Editing an antibody against a putative bacterial nuclease

The target was a putative nuclease from a predicted toxin-antitoxin system in Hyphomicrobiales, and the sequence used may be just one domain of the protein.

Target sequence: MRFVVDMNLSPVWTDVLRSDGHDAVHWQDLGPRHARDEEILTRAGEDSRVILTADLDFGEAVVRGRLTAPSVVQLRCGNVDPAEVGQAVLAALREAGGALAGGAVLTIDKDRSRMRRGQQSTSSTDPSDG

The site centered on a helix carrying target residues V12, D15, V16, R18 and S19. On one side lay a second helical stretch, with P82, A83, G86 and Q87. On the other, past a turn at G21, lay a patch rich in charges, including R2, D23, D29 and R49.

The binder was an antibody Fv, with a heavy chain (HC) and a light chain (LC). Numbering runs sequentially along each chain, and residues without an HC or LC label belong to the target.

Starting design: VH: EVKLHQSGAELVNPGASVKISCKAPGYSFAYHLTEWVKQRPGHGLEWIGEILPMLNIINYNEKFKDKATFTADTSSNTAYMQLSSLTSDDSAVYYCAKYSYRYWGQGTTVTVSS VL: DIELTQSPSSMYASLGERVTITCKASQDIYNSLNWFQQKPGKSPKTLIYHANKLADGVPSRFSGSGSGQDYSLIISSLEFEDMGIYYCLQDKKIGKTFGGGTKLELK

Computed backbone of the complex, before any changes:
Amino acid sequence: MRFVVDMNLSPVWTDVLRSDGHDAVHWQDLGPRHARDEEILTRAGEDSRVILTADLDFGEAVVRGRLTAPSVVQLRCGNVDPAEVGQAVLAALREAGGALAGGAVLTIDKDRSRMRRGQQSTSSTDPSDG
Amino acid sequence: EVKLHQSGAELVNPGASVKISCKAPGYSFAYHLTEWVKQRPGHGLEWIGEILPMLNIINYNEKFKDKATFTADTSSNTAYMQLSSLTSDDSAVYYCAKYSYRYWGQGTTVTVSS
Amino acid sequence: DIELTQSPSSMYASLGERVTITCKASQDIYNSLNWFQQKPGKSPKTLIYHANKLADGVPSRFSGSGSGQDYSLIISSLEFEDMGIYYCLQDKKIGKTFGGGTKLELK
């Protein structure tokens, strides 16, 4: 998968993601370090990158706005040290796979992960949207 | 200035093994990928593989998976690459690199005698 | 594997000239391209990362451009200290690959 790591996470997370075969970049290498969340959301959607973040702001924006891009992964593990949670996060991303598309919001805490979408309508019959 | 220190040059017989070290100064060694790169005269640069010590994640270039073995010692901030069953094709300069190739070791010349 | 085709393989240039070196990828690499300089007997030195970001301590006469499959390293005004071999590297995914190199010599 392709990711952008939010400013509230260490750049170390790019190496963690890359070590598991992902295309990862930290926001500090894409745009202004004090960019607003709206700018990061827009750029991630345009670049087809999933946002990895340590807070709920992006996921709430995707759900409330009914966005189809970007998808968001939110770390709610308490401690976001990659040495402690890195393996669990990588495992959750592998399990999610293609389901992490189309404006999905994956929340990872220390015990499990949960997925939400802004659009809960059953009008679509295509289950491939993840 | 070079921030990564590699072990010295090696002159070895065919069929032998060699272990190259890469010592990183500092406290973040385990948190960053250590990359290994081969440079033969006239052949440019080849990626051998990488190790992420804190998670013990190792990725080899398929070409080198039966040639190279990576280990790391976080207590000494040192990564290792062992090359086995050496042939003349293994004669090269070997580099380590870290922080997305921002820092490179000085290189280790391995010469396999014929 | 993603192949990188680097051009030219060698070139001569005069001091003060604008120099352009190209790197073409076999598939889209989404700006996951780095440029290095290597002088004889020395380790490679990073000039550009993420296609167009200048590494710390690198002179501003160096720049990178491009997207998709087509990337360039530009030296706006060649200095004597810029002689050496230049390489590109893609790091989009596992199975990282280097370009074949460009030897830059003083005319």
């Amino acid at each position: 998968m392709r990711f952008v790591v939010d400013m509230n996470l260490s750049p170390v997370w790019t190496d963690v993601l890359r070590s598991d075969g992902h295309d990862a970049v930290h926001w500090q290498d894409l745009g202004p370090r004090h960019a607003r969340d709206e700018e990061i959301l827009t750029r991630a959607g345009e670049d087809s990158r999933v946002i990895l973040t340590a807070d709920l702001d992006f996921g709430e924006a995707v759900v409330r706005g009914r966005l189809t891009a970007p998808s968001v992964v939110q770390l709610r593990c308490g401690n976001v040290d990659p040495a402690e949670v890195g393996q669990a996060v990588l495992a959750a991303l592998r399990e999610a796979g293609g389901a992490l598309a189309g404006g999905a919001v994956l929340t990872i805490d220390k015990d499990r992960s949960r997925m939400r979408r802004g659009q809960q309508s059953t009008s679509s019959t295509d289950p491939s949207d993840g | 200035e070079v921030k990564l220190h590699q072990s010295g040059a090696e002159l070895v017989n065919p069929g032998a093994s060699v272990k190259i070290s890469c010592k990183a100064p500092g406290y973040s060694f385990a948190y960053h990928l250590t990359e290994w790169v081969k440079q033969r005269p006239g052949h440019g640069l080849e990626w051998i593989g990488e190790i992420l010590p804190m998670l013990n994640i190792i990725n080899y270039n398929e070409k080198f998976k039966d040639k190279a073995t990576f280990t790391a010692d976080t207590s000494s901030n040192t990564a290792y690459m062992q090359l086995s069953s050496l042939t003349s094709d293994d004669s090269a300069v070997y580099y380590c690199a870290k922080y997305s190739y921002r820092y490179w070791g000085q290189g280790t010349t391995v010469t396999v005698s014929s | 594997d993603i192949e990188l085709t680097q051009s030219p393989s060698s070139m001569y240039a005069s001091l003060g000239e604008r120099v352009t070196i190209t790197c073409k990828a076999s598939q889209d690499i989404y700006n996951s391209l780095n440029w290095f300089q290597q002088k004889p007997g020395k380790s490679p030195k990073t000039l550009i990362y993420h296609a167009n970001k200048l590494a710390d301590g690198v002179p501003s006469r160096f720049s990178g451009s491009g997207s998709g499959q087509d990337y360039s390293l530009i030296i706006s005004s060649l200095e004597f200290e810029d002689m050496g071999i230049y390489y590109c590297l893609q790091d989009k995914k596992i199975g990282k690959t280097f370009g074949g190199g460009t030897k830059l010599e003083l005319k």

At the outset, the first two HC binding loops covered the helices, while the LC reached over the turn and the charged patch. Each trial edited the template, meaning the best design so far. All structures and outcomes here were computed rather than measured, and real binding may differ.

The first trial changed Y to D at HC position 31 and L to Y at HC position 55. The variant's predicted affinity sank far below the template's. HC Y31 had rested on V12 and A83 and hydrogen-bonded to D81, while HC L55 had nestled against V16, G86 and Q87. The variant could not be placed on the target with confidence. A short acid near D81 or a bulky ring between the helices could have been responsible.

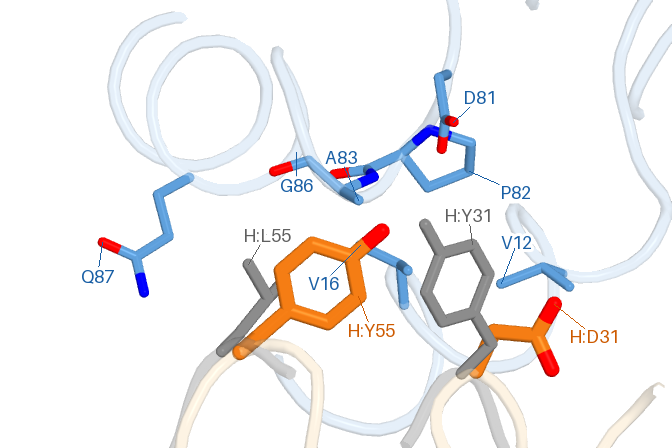
HC Y31D and L55Y near V12, V16, D81, A83 and Q87, with old side chains gray, new ones orange and target residues blue. Each close-up shows one of several predicted models, with close polar atoms joined by dashes; the text goes by what most predictions agree on, which may be fewer bonds.

Changing L to G at HC position 33 greatly decreased the binder's modelled affinity. The leucine had lain against D15 and hydrogen-bonded to it through the backbone, but glycine kept no consistent contact. Glycine has the same backbone groups, so the side chain probably helped to hold them in place as well as covering the helix.

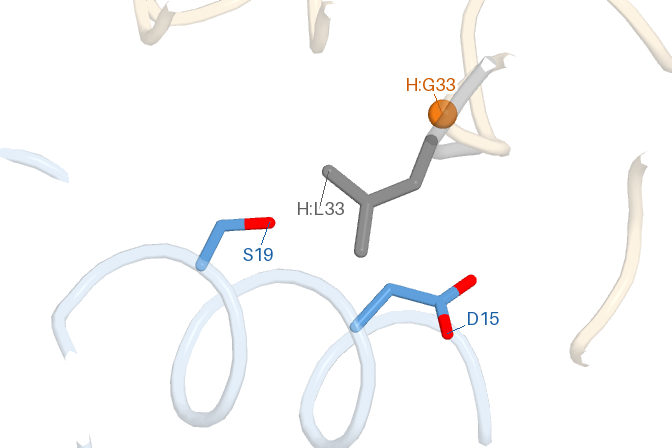
HC L33G beside D15 and S19.

Next came S to N at HC position 100, with Y to N at LC position 30. The pair was predicted to hurt binding. HC N100 leaned on R18, which the serine had only grazed, and LC N30 stayed against R2 and added a backbone hydrogen bond. HC H32 picked up V12 and D15, while LC D91 lost its salt bridge to R18. The new contacts may not have made up for the missing aromatic ring, though neither edit was tested alone.

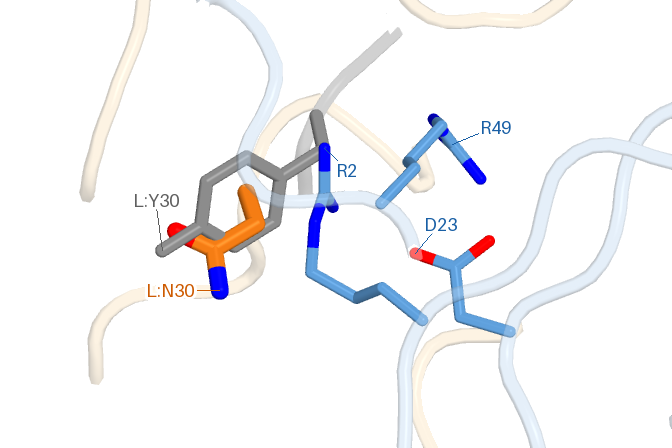
LC Y30N near R2, D23 and R49.

In the model, L to A at HC position 52 with N to R at HC position 59 left the binder far worse at binding. HC L52 had covered V16 and S19, and HC N59 had hydrogen-bonded to the backbone of S19. No reliable arrangement emerged for the variant. Alanine may have left a hollow over the helix, or arginine may have been too long for the asparagine's place.

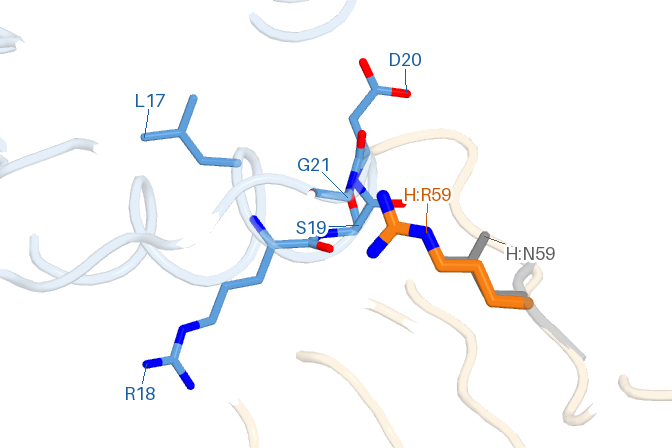
HC N59R near R18, S19 and D20, with the variant laid onto the template's pose.

With L to M at HC position 33 and E to R at HC position 50, expected binding trailed the template's. Methionine kept the D15 contacts and reached S19, and HC H32 bonded to D15. HC R50 bonded to the backbone of R18, which the glutamate had hardly reached. However, HC L52 and HC N59 both let go of S19. The longer side chains may have displaced these neighbors, and the edit also put a positive charge beside R18.

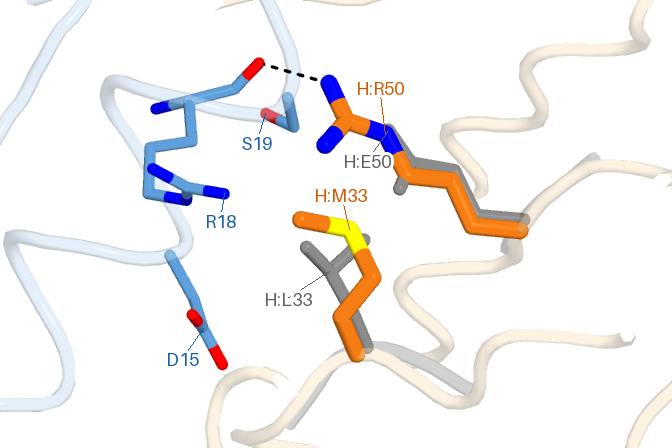
HC L33M and E50R beside D15, R18 and S19.

Per the model, Y to I at LC position 49 enhanced recognition of the target, and this variant became the template. The framework tyrosine had pressed against D29, whereas isoleucine only brushed it. LC K53 gained a hydrogen bond to the backbone of Q28, HC H32 engaged V12 and D15, and LC D91 lost its salt bridge to R18. Removing the ring plausibly let LC K53 settle closer. The HC H32 contacts had also appeared in weaker variants, so they were unlikely to be the whole explanation.

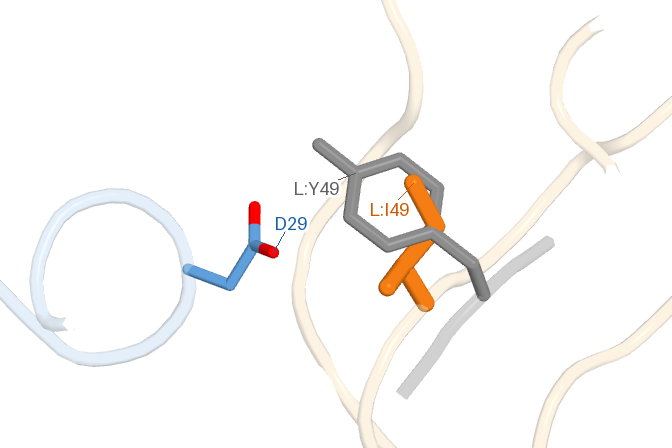
LC Y49I beside D29.

After I to M at LC position 94, predicted affinity stayed about level with the template's. Isoleucine had sat on G21, while the more flexible methionine only skimmed R18, S19 and G21. The salt bridge between LC D91 and R18 returned, perhaps offsetting the looser fit. The template kept its isoleucine.

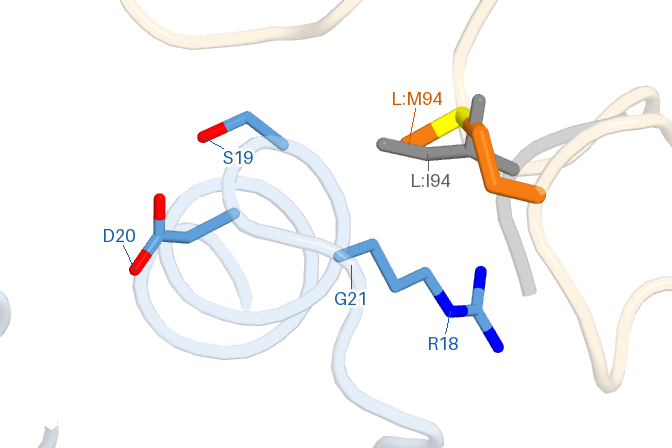
LC I94M near R18, S19 and G21.

Changing D to N at LC position 91 increased the computed affinity, and the edit was carried forward. Both side chains made only glancing contact with R18, so the contacts did not explain the gain. One possibility is that an aspartate without a steady salt bridge paid a price for being shielded from water, which a neutral amide of similar shape would reduce.

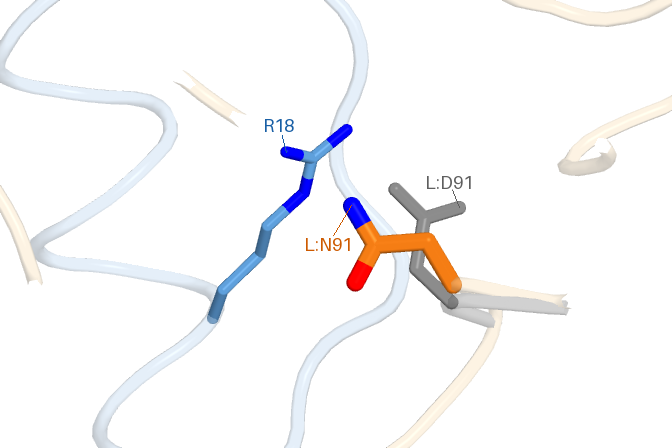
LC D91N beside R18.

Then came Y to E at HC position 31, with K to G at LC position 92. Together they were predicted to help binding, and both joined the template. HC E31 still touched V12, but gave up the tyrosine's contact with A83 and its bond to D81, and placed a like charge near D81. LC G92 largely withdrew from D23, where the lysine had rested. Meanwhile, HC L33 reached S19 and LC S32 hydrogen-bonded to R49.

Losing the lysine may have eased the approach to the positively charged R49, but the credit could not be assigned to either edit. The result did show that an acid at HC position 31 could be tolerated, casting some suspicion on HC Y55 in the first trial.

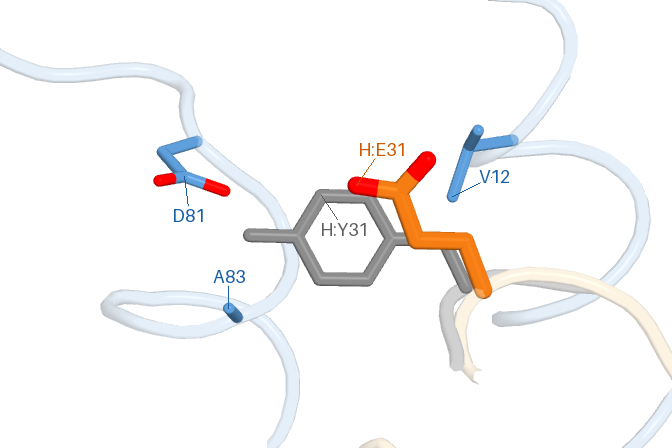
HC Y31E near V12, D81 and A83.

In the model, N to W at HC position 59 with S to G at LC position 32 left the binder worse at binding. Tryptophan lost the hydrogen bond to the S19 backbone and scarcely met that residue. Glycine, lacking a hydroxyl, dropped the serine's bonds to D23 and R49, and LC I94 came off G21. Each edit removed a small, well-placed polar group, so either could have contributed.

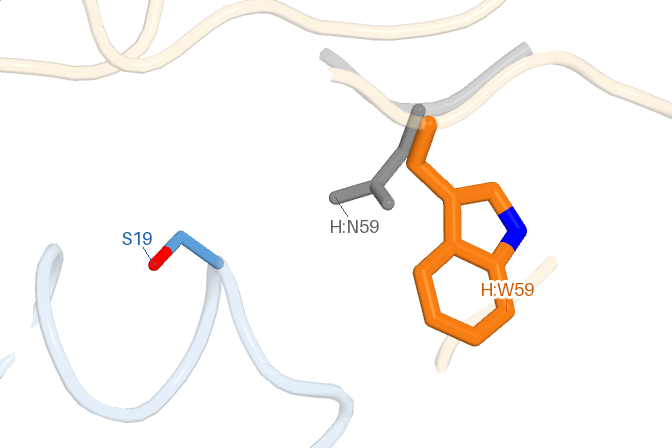
HC N59W beside S19.

With T in place of L at HC position 33, predicted binding fell short of the template's. Threonine kept both contacts with D15, and HC H32 also leaned on that residue, but the contact with S19 vanished. The shorter, more polar side chain probably covered too little of the helix.

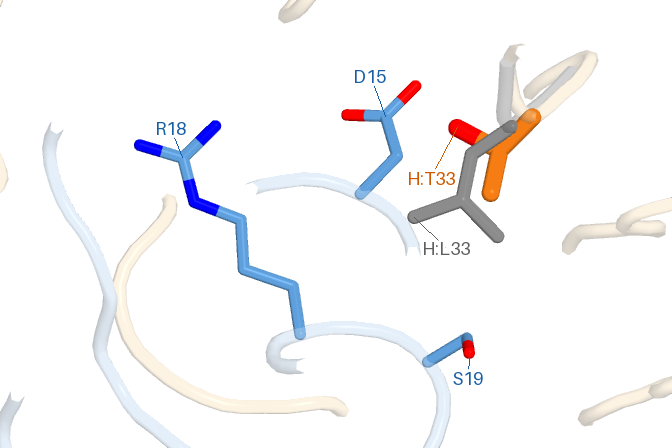
HC L33T beside D15, R18 and S19.

Per the model, Y to F at LC position 30 left recognition essentially intact, and the template stayed as it was. Phenylalanine lay against R2 and made the backbone hydrogen bond to R49, just as tyrosine had, suggesting that the hydroxyl added little. HC E31 was no longer close to D81, with no evident benefit.

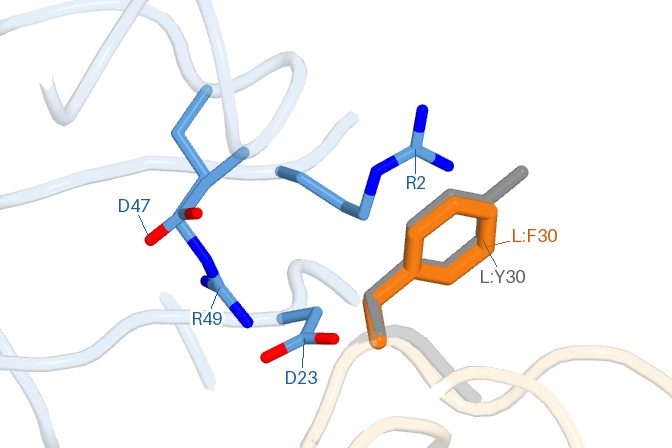
LC Y30F near R2, D23, D47 and R49.

For L to I at HC position 33, expected affinity was about the same as the template's, so leucine remained. Isoleucine preserved the contacts with D15 and S19 and also touched R18. HC H32 leaned on D15, and HC E31 again moved clear of D81. Since isoleucine branches at the same carbon as threonine, threonine's shortfall probably came from its size or polarity rather than its branching.

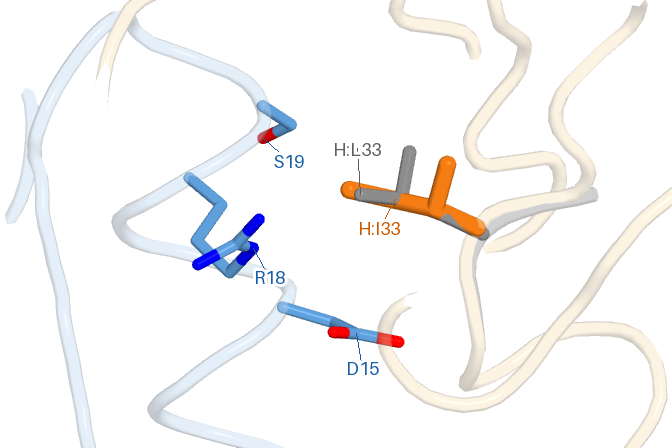
HC L33I beside D15, R18 and S19.

Changing E to W at HC position 31 and S to Y at HC position 100 sharply decreased the modelled affinity, and the binder shifted on the target. HC W31 left V12 for C77, V85, A88 and K110. HC Y100 lay against Q87, whereas the serine had by then been hydrogen-bonding to R18. HC L55 lost its hold on G86 and Q87. The original arrangement apparently could not accommodate one or both large rings.

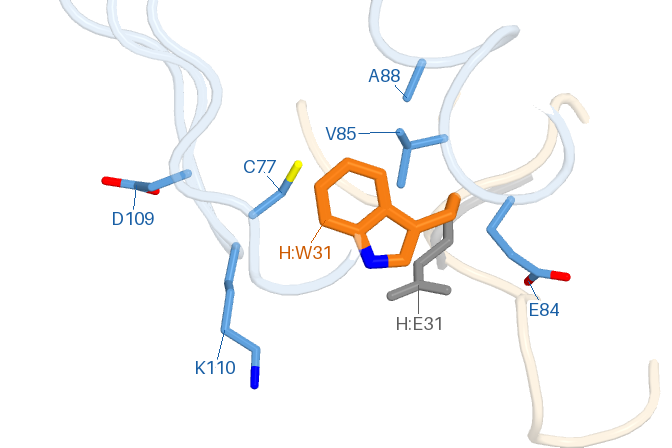
HC E31W near C77, V85, A88 and K110, with the template laid onto the variant's pose.

The best design overall combined Y to E at HC position 31 with three LC edits: Y to I at position 49, D to N at position 91 and K to G at position 92. It was predicted to bind far better than the starting design, with a confidently modelled interface.

Final design: VH: EVKLHQSGAELVNPGASVKISCKAPGYSFAEHLTEWVKQRPGHGLEWIGEILPMLNIINYNEKFKDKATFTADTSSNTAYMQLSSLTSDDSAVYYCAKYSYRYWGQGTTVTVSS VL: DIELTQSPSSMYASLGERVTITCKASQDIYNSLNWFQQKPGKSPKTLIIHANKLADGVPSRFSGSGSGQDYSLIISSLEFEDMGIYYCLQNGKIGKTFGGGTKLELK

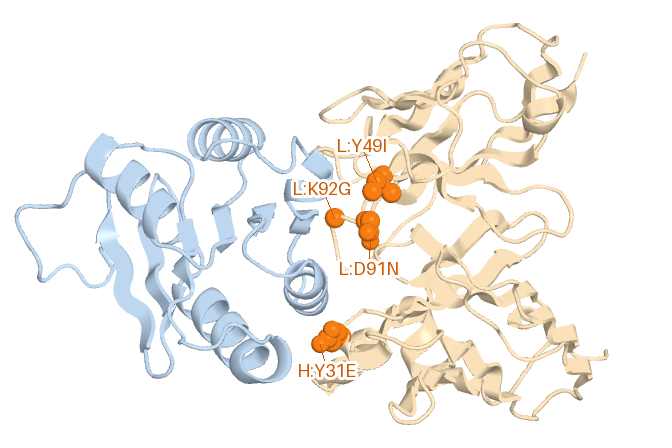
The whole final complex, with the target pale blue, the binder pale orange and side chains that differ from the start as orange spheres.

For this target, the predictions favor medium-sized hydrophobic side chains over the helices. The clearest case was HC position 33, where leucine or isoleucine covered D15 and S19 and glycine or threonine fell short. HC L52 and HC L55 carried the packing around V16, and HC M54 covered P82 and A83, although none was edited alone.

Around that core, the predictions favor keeping compact polar partners: HC H32 for D15, HC N59 for the S19 backbone, HC S100 for R18, and LC S32 for D23 and R49. They also favor an aromatic ring at LC position 30 against R2, and neutral asparagine over aspartate at LC position 91. Near D29, isoleucine fared better than tyrosine at LC position 49, with LC K53 and HC R102 supplying salt bridges in the final model.

The edits to avoid, by these predictions, are those that shrink the hydrophobic cover on the central helix. Bulkier residues at HC positions 50, 55, 59 and 100, and tryptophan at HC position 31, also deserve caution, though the evidence against them came only from paired edits.